# Mutations in a Minibinder Against 3-Hydroxyacyl-ACP Dehydratase

The target was 3-hydroxyacyl-ACP dehydratase from unclassified Flavobacteriales.

Target sequence: MLINDFFTISDVNNEEGTIEAKIQLNASHQIFEGHFPENPITPGVVQIQIVKEIIESVLERTCLLKEMGRCKFMAILNPNENKEINIVLKHSIEDDILKISAQGSSIDKSVTFFKFNAKYA

Starting binder: DIRFEFRSFSVSEILEFLKELHEEYPEVFEKFRKEFKKGGKSEETEEMALEFQQISAEAFIKFLR

Co-folded model of the target and the binder:
């Protein structure tokens, strides 16, 4: 698991179908040793799993990713440049399917790192 | 039907996945390694960093199918 190892949740709230979380990234994490020395770039697969782990933690359920719509990485997530980021997850459940619209951004919201839509069973 | 077969990956599983990705795209990842070792910011370096983020996500999505 990445939570409490690759990242920590420093603040989180879940109201009216929206999770807003601030997370801190571990720039010294083993994942960055191969990706890349002196230039840590958070792999897209890691950004996807961070979202899944936040969902599971906040909603207290396991989640199986069934579908992922358009996934866009719009800026480089380098933890040396942004150690803390915002994650906003709009969520709803229909017929036991959890639908998520996810966005990660800088704390001042001037930079968007990723956007995607997903469905979890 | 119980839906717990796809737990969050461990750090070692992520590293193994990324290693397999390197093996599937060896020329692409060698180009990444050379370019990112130089440091600094250029248009090409930024495009390659976004590509790395995108490729790792797309390969993961394909893996889930």
């Amino acid at each position: 698991m990445l939570i409490n190892d690759f990242f920590t949740i420093s603040d989180v709230n879940n109201e009216e179908g929206t999770i807003e979380a601030k997370i801190q990234l571990n720039a010294s994490h083993q994942i960055f040793e191969g990706h890349f020395p002196e230039n840590p770039i958070t792999p897209g697969v890691v950004q996807i799993q961070i979202v899944k782990e936040i969902i599971e933690s906040v909603l207290e359920r396991t989640c199986l990713l069934k579908e992922m719509g358009r996934c866009k990485f719009m800026a480089i997530l380098n933890p040396n440049e942004n150690k803390e980021i915002n994650i906003v997850l709009k969520h709803s459940i229909e017929d036991d399917i959890l639908k998520i619209s996810a966005q990660g951004s800088s704390i001042d919201k001037s930079v968007t790192f990723f956007k995607f839509n997903a469905k979890y069973a | 039907d119980i839906r717990f077969e796809f737990r969050s990956f461990s750090v070692s599983e992520i590293l193994e996945f990324l290693k397999e990705l390197h093996e599937e795209y060896p020329e692409v990842f060698e180009k990444f390694r050379k370019e990112f070792k130089k440091g600094g910011k250029s248009e090409e370096t930024e495009e390659m960093a976004l590509e790395f983020q995108q490729i790792s996500a797309e390969a993961f999505i394909k893996f889930l199918r």

All structures and binding effects described here were computed, and none was measured.

## Gln53Glu

The Gln53Glu mutant, set against the starting baseline, was predicted to be a weaker binder. In the binder's third helix, Gln53 had lain against target Ile41 and Phe73 and hydrogen-bonded to the backbone of target Gly44, Ala75 and Leu77. Glutamate bonded to target His35 and Gly44 but lost the rest, probably because a carboxylate cannot donate hydrogen bonds as an amide does.

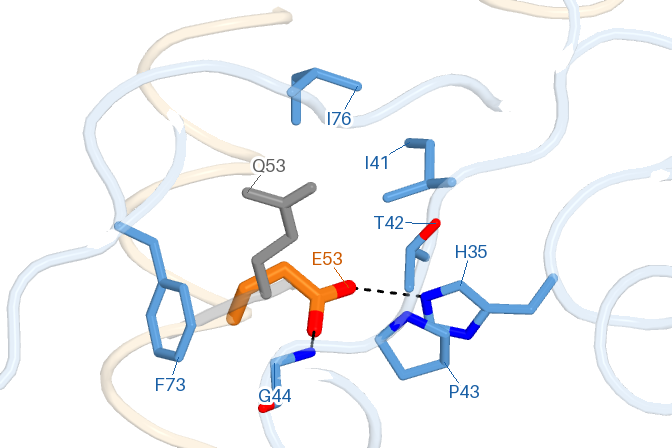
Gln53Glu near target His35, Gly44 and Phe73, with the old side chain gray, the new one orange and target residues blue. Only one of the repeated predictions is pictured each time, with dashes for its possible hydrogen bonds; the text counts only contacts that most of the models share.

## Lys41Met

In terms of predicted binding, Lys41Met made the binder inferior to the baseline. This loop lysine had formed a salt bridge with target Glu81, whereas methionine rested on target Ile76. The new hydrophobic contact apparently did not repay the lost charge pair.

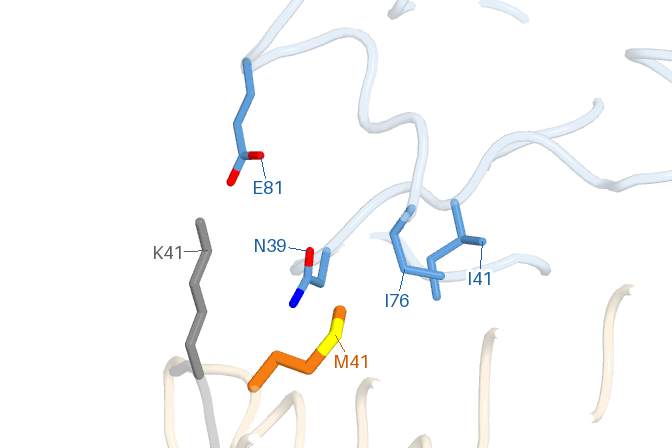
Lys41Met beside target Ile76 and Glu81.

## Leu18Arg, Phe32Leu, Glu46Gln and Leu64Met

Together, Leu18Arg, Phe32Leu, Glu46Gln and Leu64Met reduced predicted affinity. In the first helix, Arg18 hydrogen-bonded to the backbone of target Ile31 and Glu33 but gave up leucine's contact with target Pro43. The binder's Leu32 still met target Phe36, while Gln46 only grazed target Ile76 and Met64 left target Leu65. Thinner nonpolar contact may explain the decline, though no single mutation could be blamed.

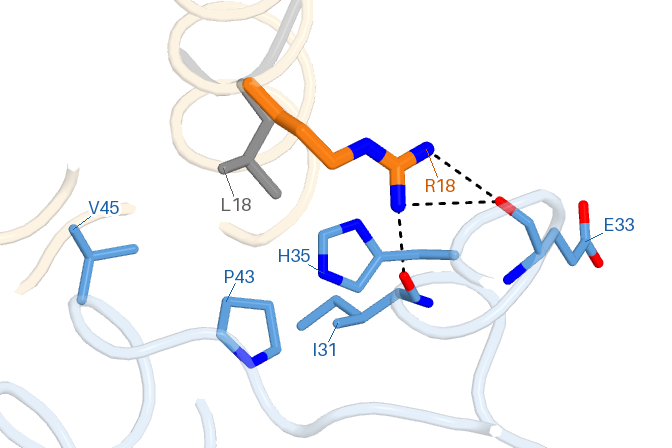
Leu18Arg among target Ile31, Glu33, His35 and Pro43.

## Ala57Arg

The Ala57Arg mutant was modelled as a weaker binder than the baseline. Alanine in the third helix had fitted against target Gly44 and Phe73. Arginine reached target Ile48, Met68 and Cys71, but the binder's Phe52 lost touch with target Phe36 and Pro43. The long side chain probably disturbed the seating of the helix.

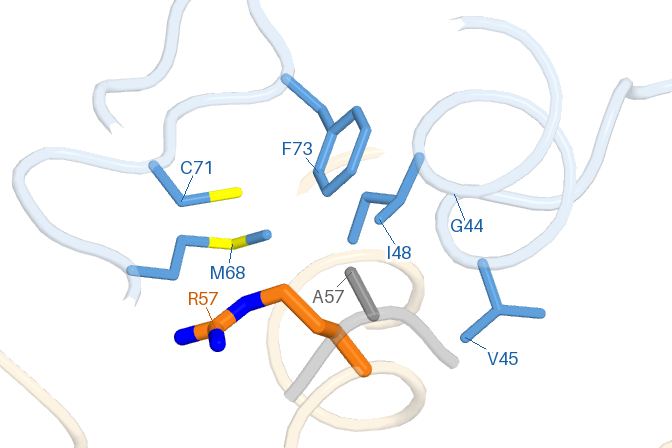
Ala57Arg near target Gly44, Ile48, Met68 and Phe73.

## Phe9Leu and Leu50Ile

Phe9Leu with Leu50Ile left the binder on par with the baseline in predicted binding, and the pair was not retained. Loop residue 9 bonded to target Gln49 through its backbone, which leucine could do equally well. In the third helix, Ile50 kept target Met74 and Ala75 and exchanged Ile76 for Phe73, seemingly an even trade.

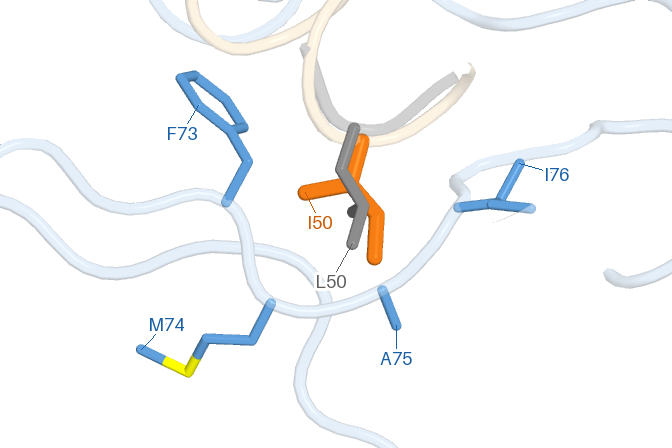
Leu50Ile beside target Phe73, Met74, Ala75 and Ile76.

## Ser56Thr

The Ser56Thr substitution enhanced predicted affinity and became the new baseline. Serine in the third helix had hydrogen-bonded to the backbone of target Gly44 and Val45. Threonine kept the Gly44 bond and added contact with target Pro43. Its extra methyl group plausibly filled a small space without sacrificing the hydroxyl.

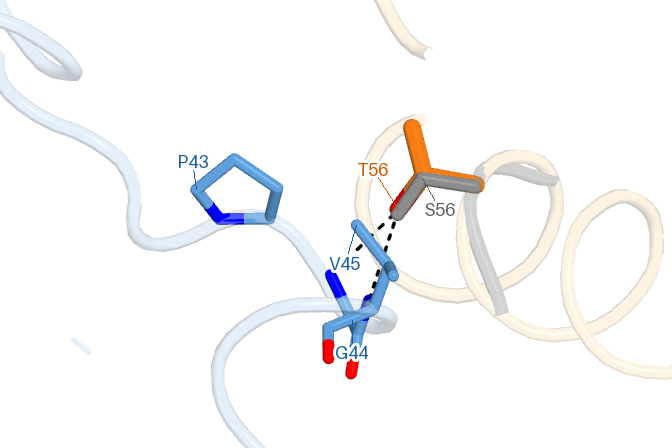
Ser56Thr against target Pro43, Gly44 and Val45.

## Phe29Tyr

The Phe29Tyr mutant, compared with this baseline, was predicted to bind more weakly. Phenylalanine in the second helix had no lasting contact with the target, while tyrosine touched and hydrogen-bonded to target His35. These added contacts did not explain the decline.

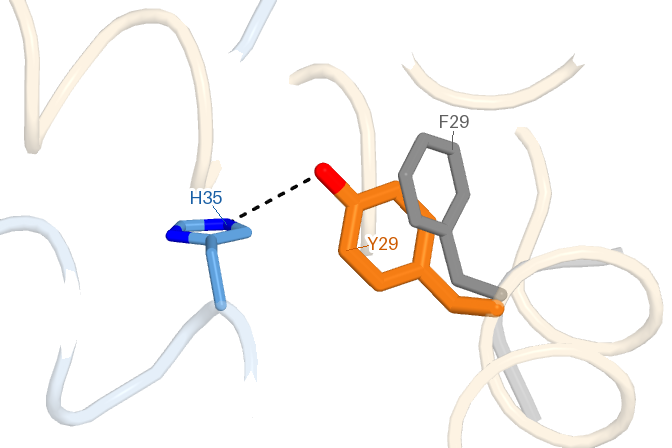
Phe29Tyr beside target His35.

## Val11Thr and Phe60Thr

In predicted binding, Val11Thr with Phe60Thr made the binder far inferior to the baseline. In the first helix, Thr11 kept target His29 and gained a hydrogen bond to target Asp5. In the third, Phe60 had covered target Val45 and Ile48, but threonine reached only Val45, and neighboring Ile61 also lost target Ile48. Uncovering this hydrophobic patch was a likely cost, although the mutations were not separated.

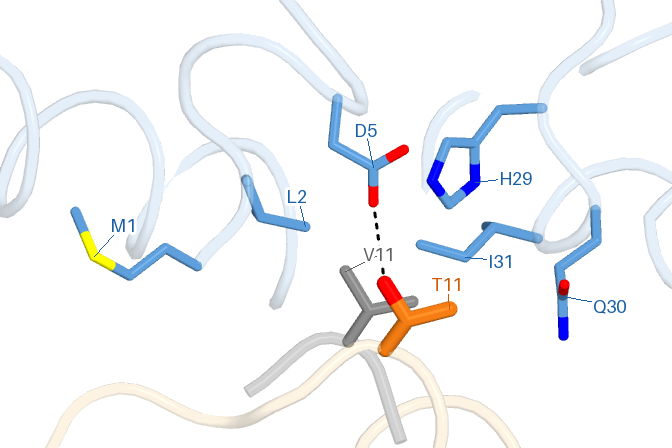
Val11Thr near target Asp5, His29 and Gln30.

## Gln53Asn

The Gln53Asn substitution sharply reduced predicted affinity. Asparagine stayed near target Gly44 and Phe73 but lost glutamine's hydrogen bonds to target Gln47 and the backbone of target Ala75 and Leu77. The adjacent Phe52 also left target Phe36 and Ile41. An amide one methylene shorter apparently could not span this site.

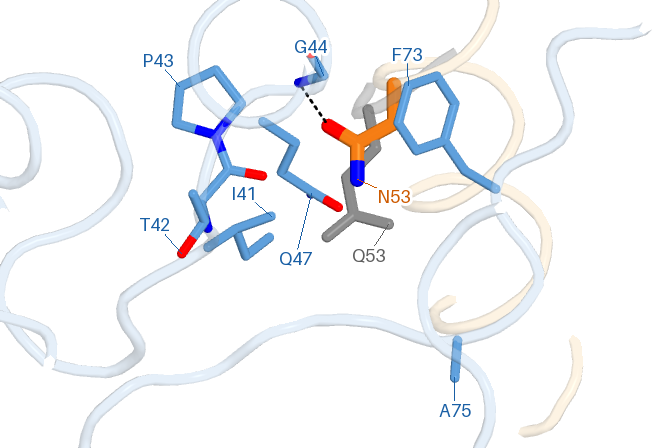
Gln53Asn among target Gly44, Gln47, Phe73 and Ala75.

## Arg33Phe and Leu64Phe

The mutant carrying Arg33Phe and Leu64Phe was computed to be a much weaker binder than the baseline. In the second helix, Phe33 settled against target Phe36, which arginine had only brushed. In the third, Phe64 met target Leu65 as leucine had. Nothing in these contacts accounted for so large a drop.

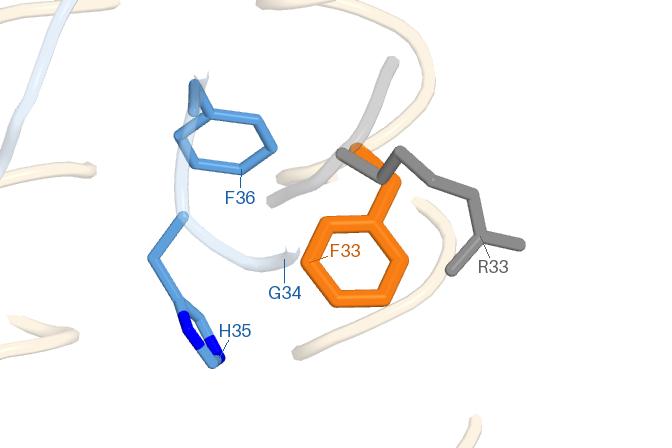
Arg33Phe near target His35 and Phe36.

## Phe60Lys

For predicted binding, Phe60Lys left the binder far below the baseline. Lysine touched target Val45 but not Ile48, and the binder's Ile61 again lost target Ile48. This echoed the threonine mutant and suggested that the patch needs a broad hydrophobic side chain.

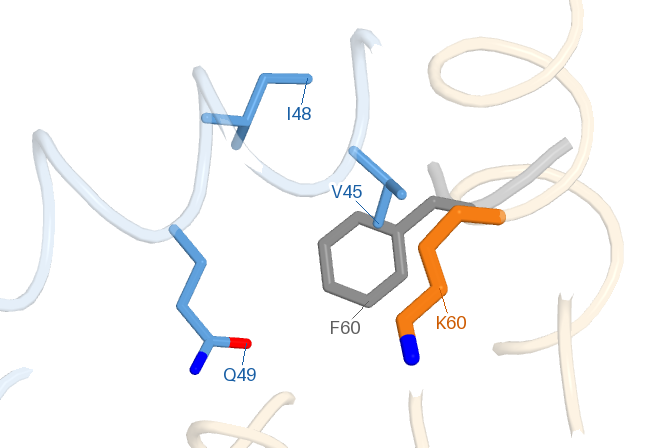
Phe60Lys beside target Val45 and Ile48.

## Phe9Val, Phe32Ile, Phe36Leu and Lys41Met

Combined, Phe9Val, Phe32Ile, Phe36Leu and Lys41Met lowered predicted affinity. The binder's Val9 touched target Gln49. In the second helix, Ile32 and Leu36 both met target Phe36, but position 36 lost target Ile41. Met41 again forfeited the salt bridge to target Glu81, a plausible contributor given its effect alone.

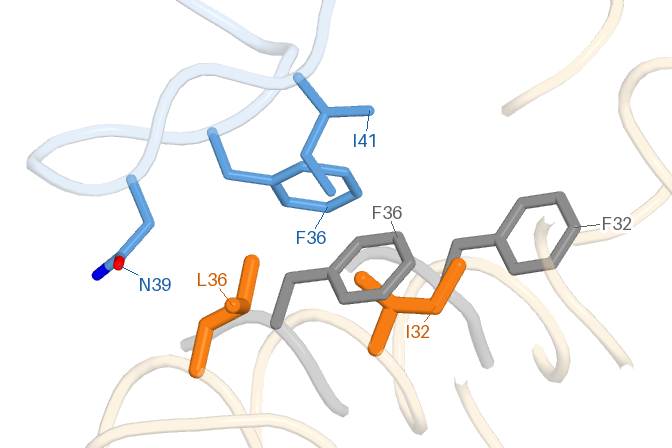
Phe36Leu and Phe32Ile near target Phe36, Asn39 and Ile41.

## Phe36Leu and Arg65Gln

The Phe36Leu and Arg65Gln mutant was predicted to be a stronger binder and became the baseline. Here Leu36 preserved phenylalanine's contacts with target Phe36 and Ile41 and its backbone bond to target Asn39, so a ring seemed unnecessary. At the binder's C-terminus, glutamine gave up a glancing contact with target Met68. The contacts did not reveal the source of the gain.

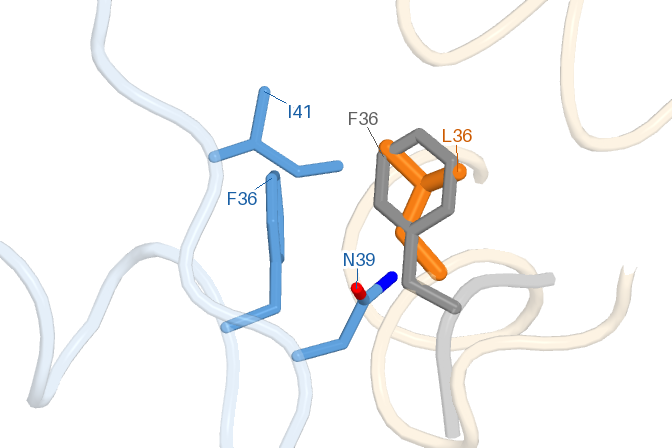
Phe36Leu against target Phe36, Asn39 and Ile41.

## Val11Pro, Phe52Leu, Gln54Met and Ile61Arg

Val11Pro, Phe52Leu, Gln54Met and Ile61Arg together made the binder far inferior to the baseline in predicted binding, and its pose shifted. Pro11 kept target His29 but lost Gln30. In the third helix, Phe52 had nestled among target His35, Phe36, Ile41 and Pro43, none of which leucine held. Met54 could not reproduce glutamine's bonds to the backbone of target Cys71 and Phe73, and Arg61 left target Ile48 and Met68. Any of these losses could have contributed.

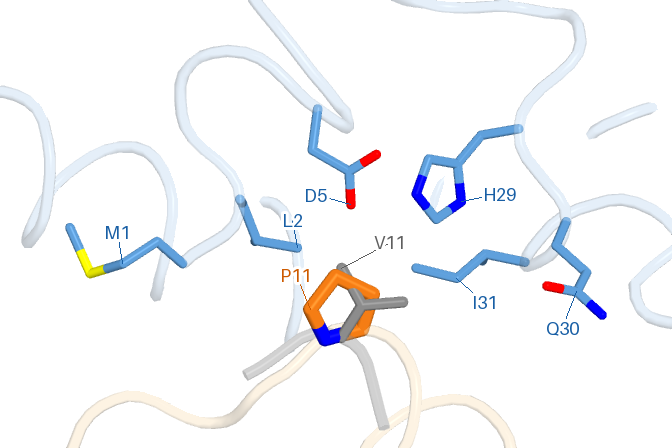
Val11Pro near target His29 and Gln30.

## Phe17Tyr, Lys37Phe, Leu50Val and Phe52Ile

The substitutions Phe17Tyr, Lys37Phe, Leu50Val and Phe52Ile reduced predicted affinity. The binder's Tyr17 still met target Val45, but Phe37 in the loop lost target Pro37, and Val50 exchanged target Ile76 for Met74. Ile52 reached only target Phe36, again suggesting that a smaller aliphatic side chain underfills this pocket.

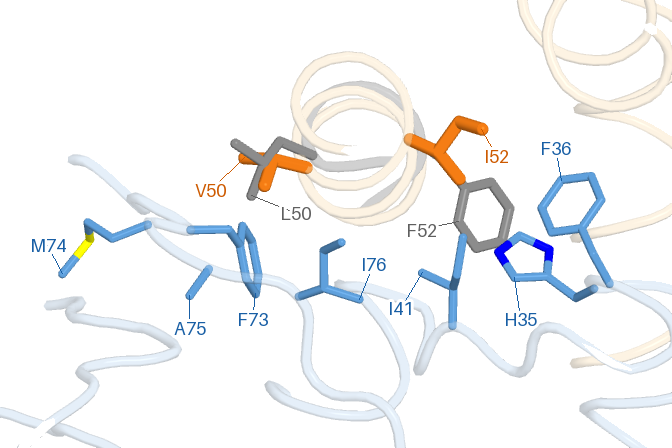
Leu50Val and Phe52Ile near target Phe36, Ile41, Met74 and Ala75.

## Phe29Tyr and Gln53Asn

The mutant with Phe29Tyr and Gln53Asn was modelled as a far weaker binder than the baseline. Tyr29 now leaned on target Phe36. Asn53 bonded to the backbone of target Thr42 and Gly44 but again missed target Gln47, Ala75 and Leu77. Both mutations had been unfavorable alone, and the shortened amide probably mattered more.

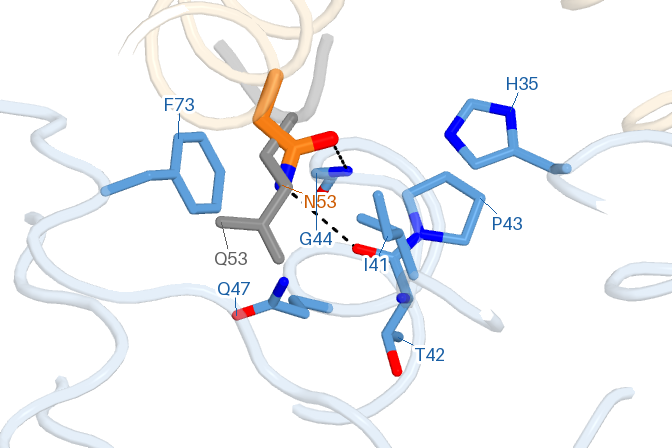
Gln53Asn among target Thr42, Gly44, Gln47 and Phe73.

## Ser8Asn, Ile14Leu, Leu18Phe and Gly40Ile

In predicted binding, Ser8Asn, Ile14Leu, Leu18Phe and Gly40Ile made the binder superior, and all were carried forward. In the N-terminal loop, Asn8 kept hydrogen bonds to target Lys52 and Glu56, lost one to Gln49 and touched Met1. Leu14 made only light contacts. Phe18 added target Val45 to His35 and Pro43, and Ile40 reached target Ile76 from a loop where glycine had made no stable contact. Broader hydrophobic coverage may have helped, but no mutation was isolated.

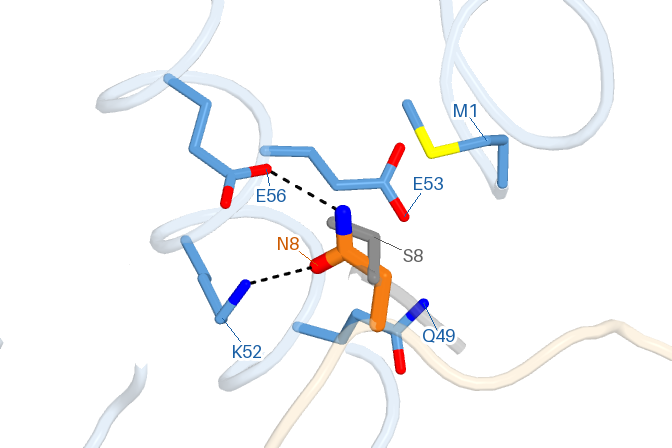
Ser8Asn near target Met1, Gln49, Lys52 and Glu56.

## Arg7Glu and Phe52Tyr

Arg7Glu with Phe52Tyr greatly reduced predicted affinity. Glu7 lost arginine's faint contacts with target Gln49, Lys52 and Leu64, and the binder's nearby Arg3 and Phe4 left target Glu67. Tyr52 kept the pocket contacts and added a hydrogen bond to target His35. Either the charge reversal or the cost of burying a hydroxyl could have been responsible.

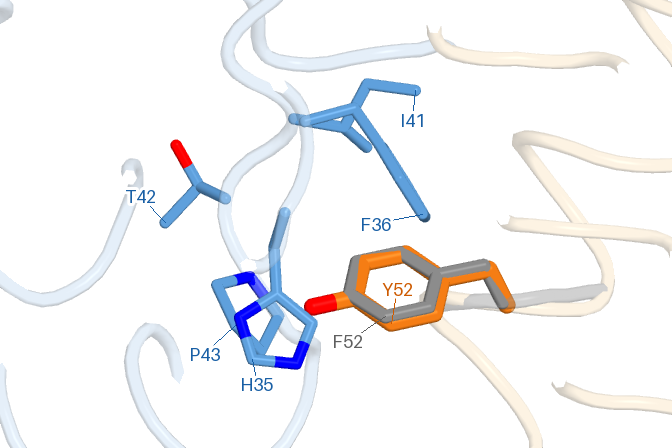
Phe52Tyr among target His35, Phe36, Ile41 and Pro43.

## Gln53Asn and Ile61Val

The Gln53Asn and Ile61Val mutant was predicted to bind far more weakly than the baseline. No reliable pose emerged, so the fate of Gln53's hydrogen bonds and of Ile61's contact with target Met68 could not be read. The result was consistent with the earlier asparagine mutants.

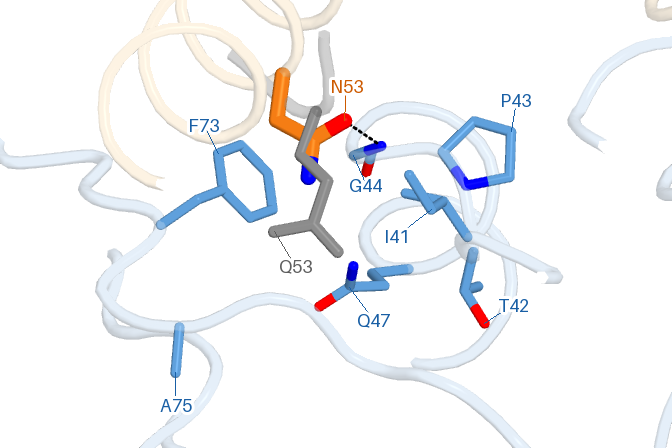
Gln53Asn with target Gly44, Gln47, Phe73 and Ala75.

## What the target favored

The best design carried Ser8Asn, Ile14Leu, Leu18Phe, Phe36Leu, Gly40Ile, Ser56Thr and Arg65Gln. It was predicted to bind far better than the starting binder, with a confidently modelled interface.

Final binder: DIRFEFRNFSVSELLEFFKELHEEYPEVFEKFRKELKKGIKSEETEEMALEFQQITAEAFIKFLQ

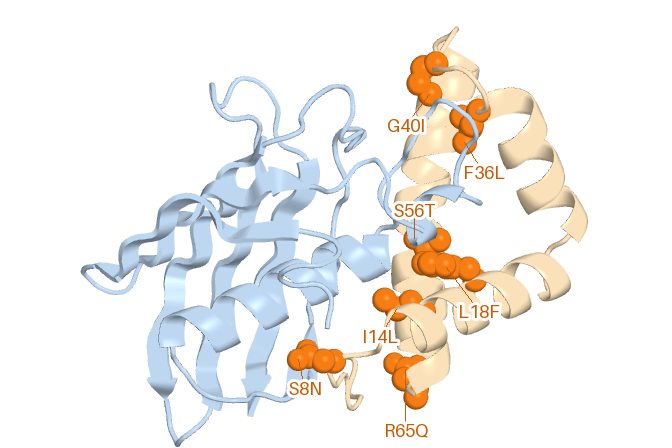
The final complex, with the target pale blue, the binder pale orange and side chains that differ from the start shown as orange spheres.

The predictions favored an interface centered on the binder's third helix. Position 53 called for glutamine, whose amide reached target Gln47 and the backbone of target Ala75 and Leu77. Threonine suited position 56 against target Pro43 and Gly44, and alanine suited position 57. Phenylalanine was preferred at position 60, over target Val45, and probably at 52, in the pocket formed by target His35, Phe36, Ile41 and Pro43. Around this core, the best design placed hydrophobic side chains at 18, 36 and 40 and kept Lys41, which had paired with target Glu81.

The predictions argued against shortening or charging residue 53, arginine at 57, polar side chains at 60, methionine at 41 and tyrosine at 29. New hydrogen bonds alone were a poor guide, since several mutants that gained one to target His35 were still predicted to bind more weakly.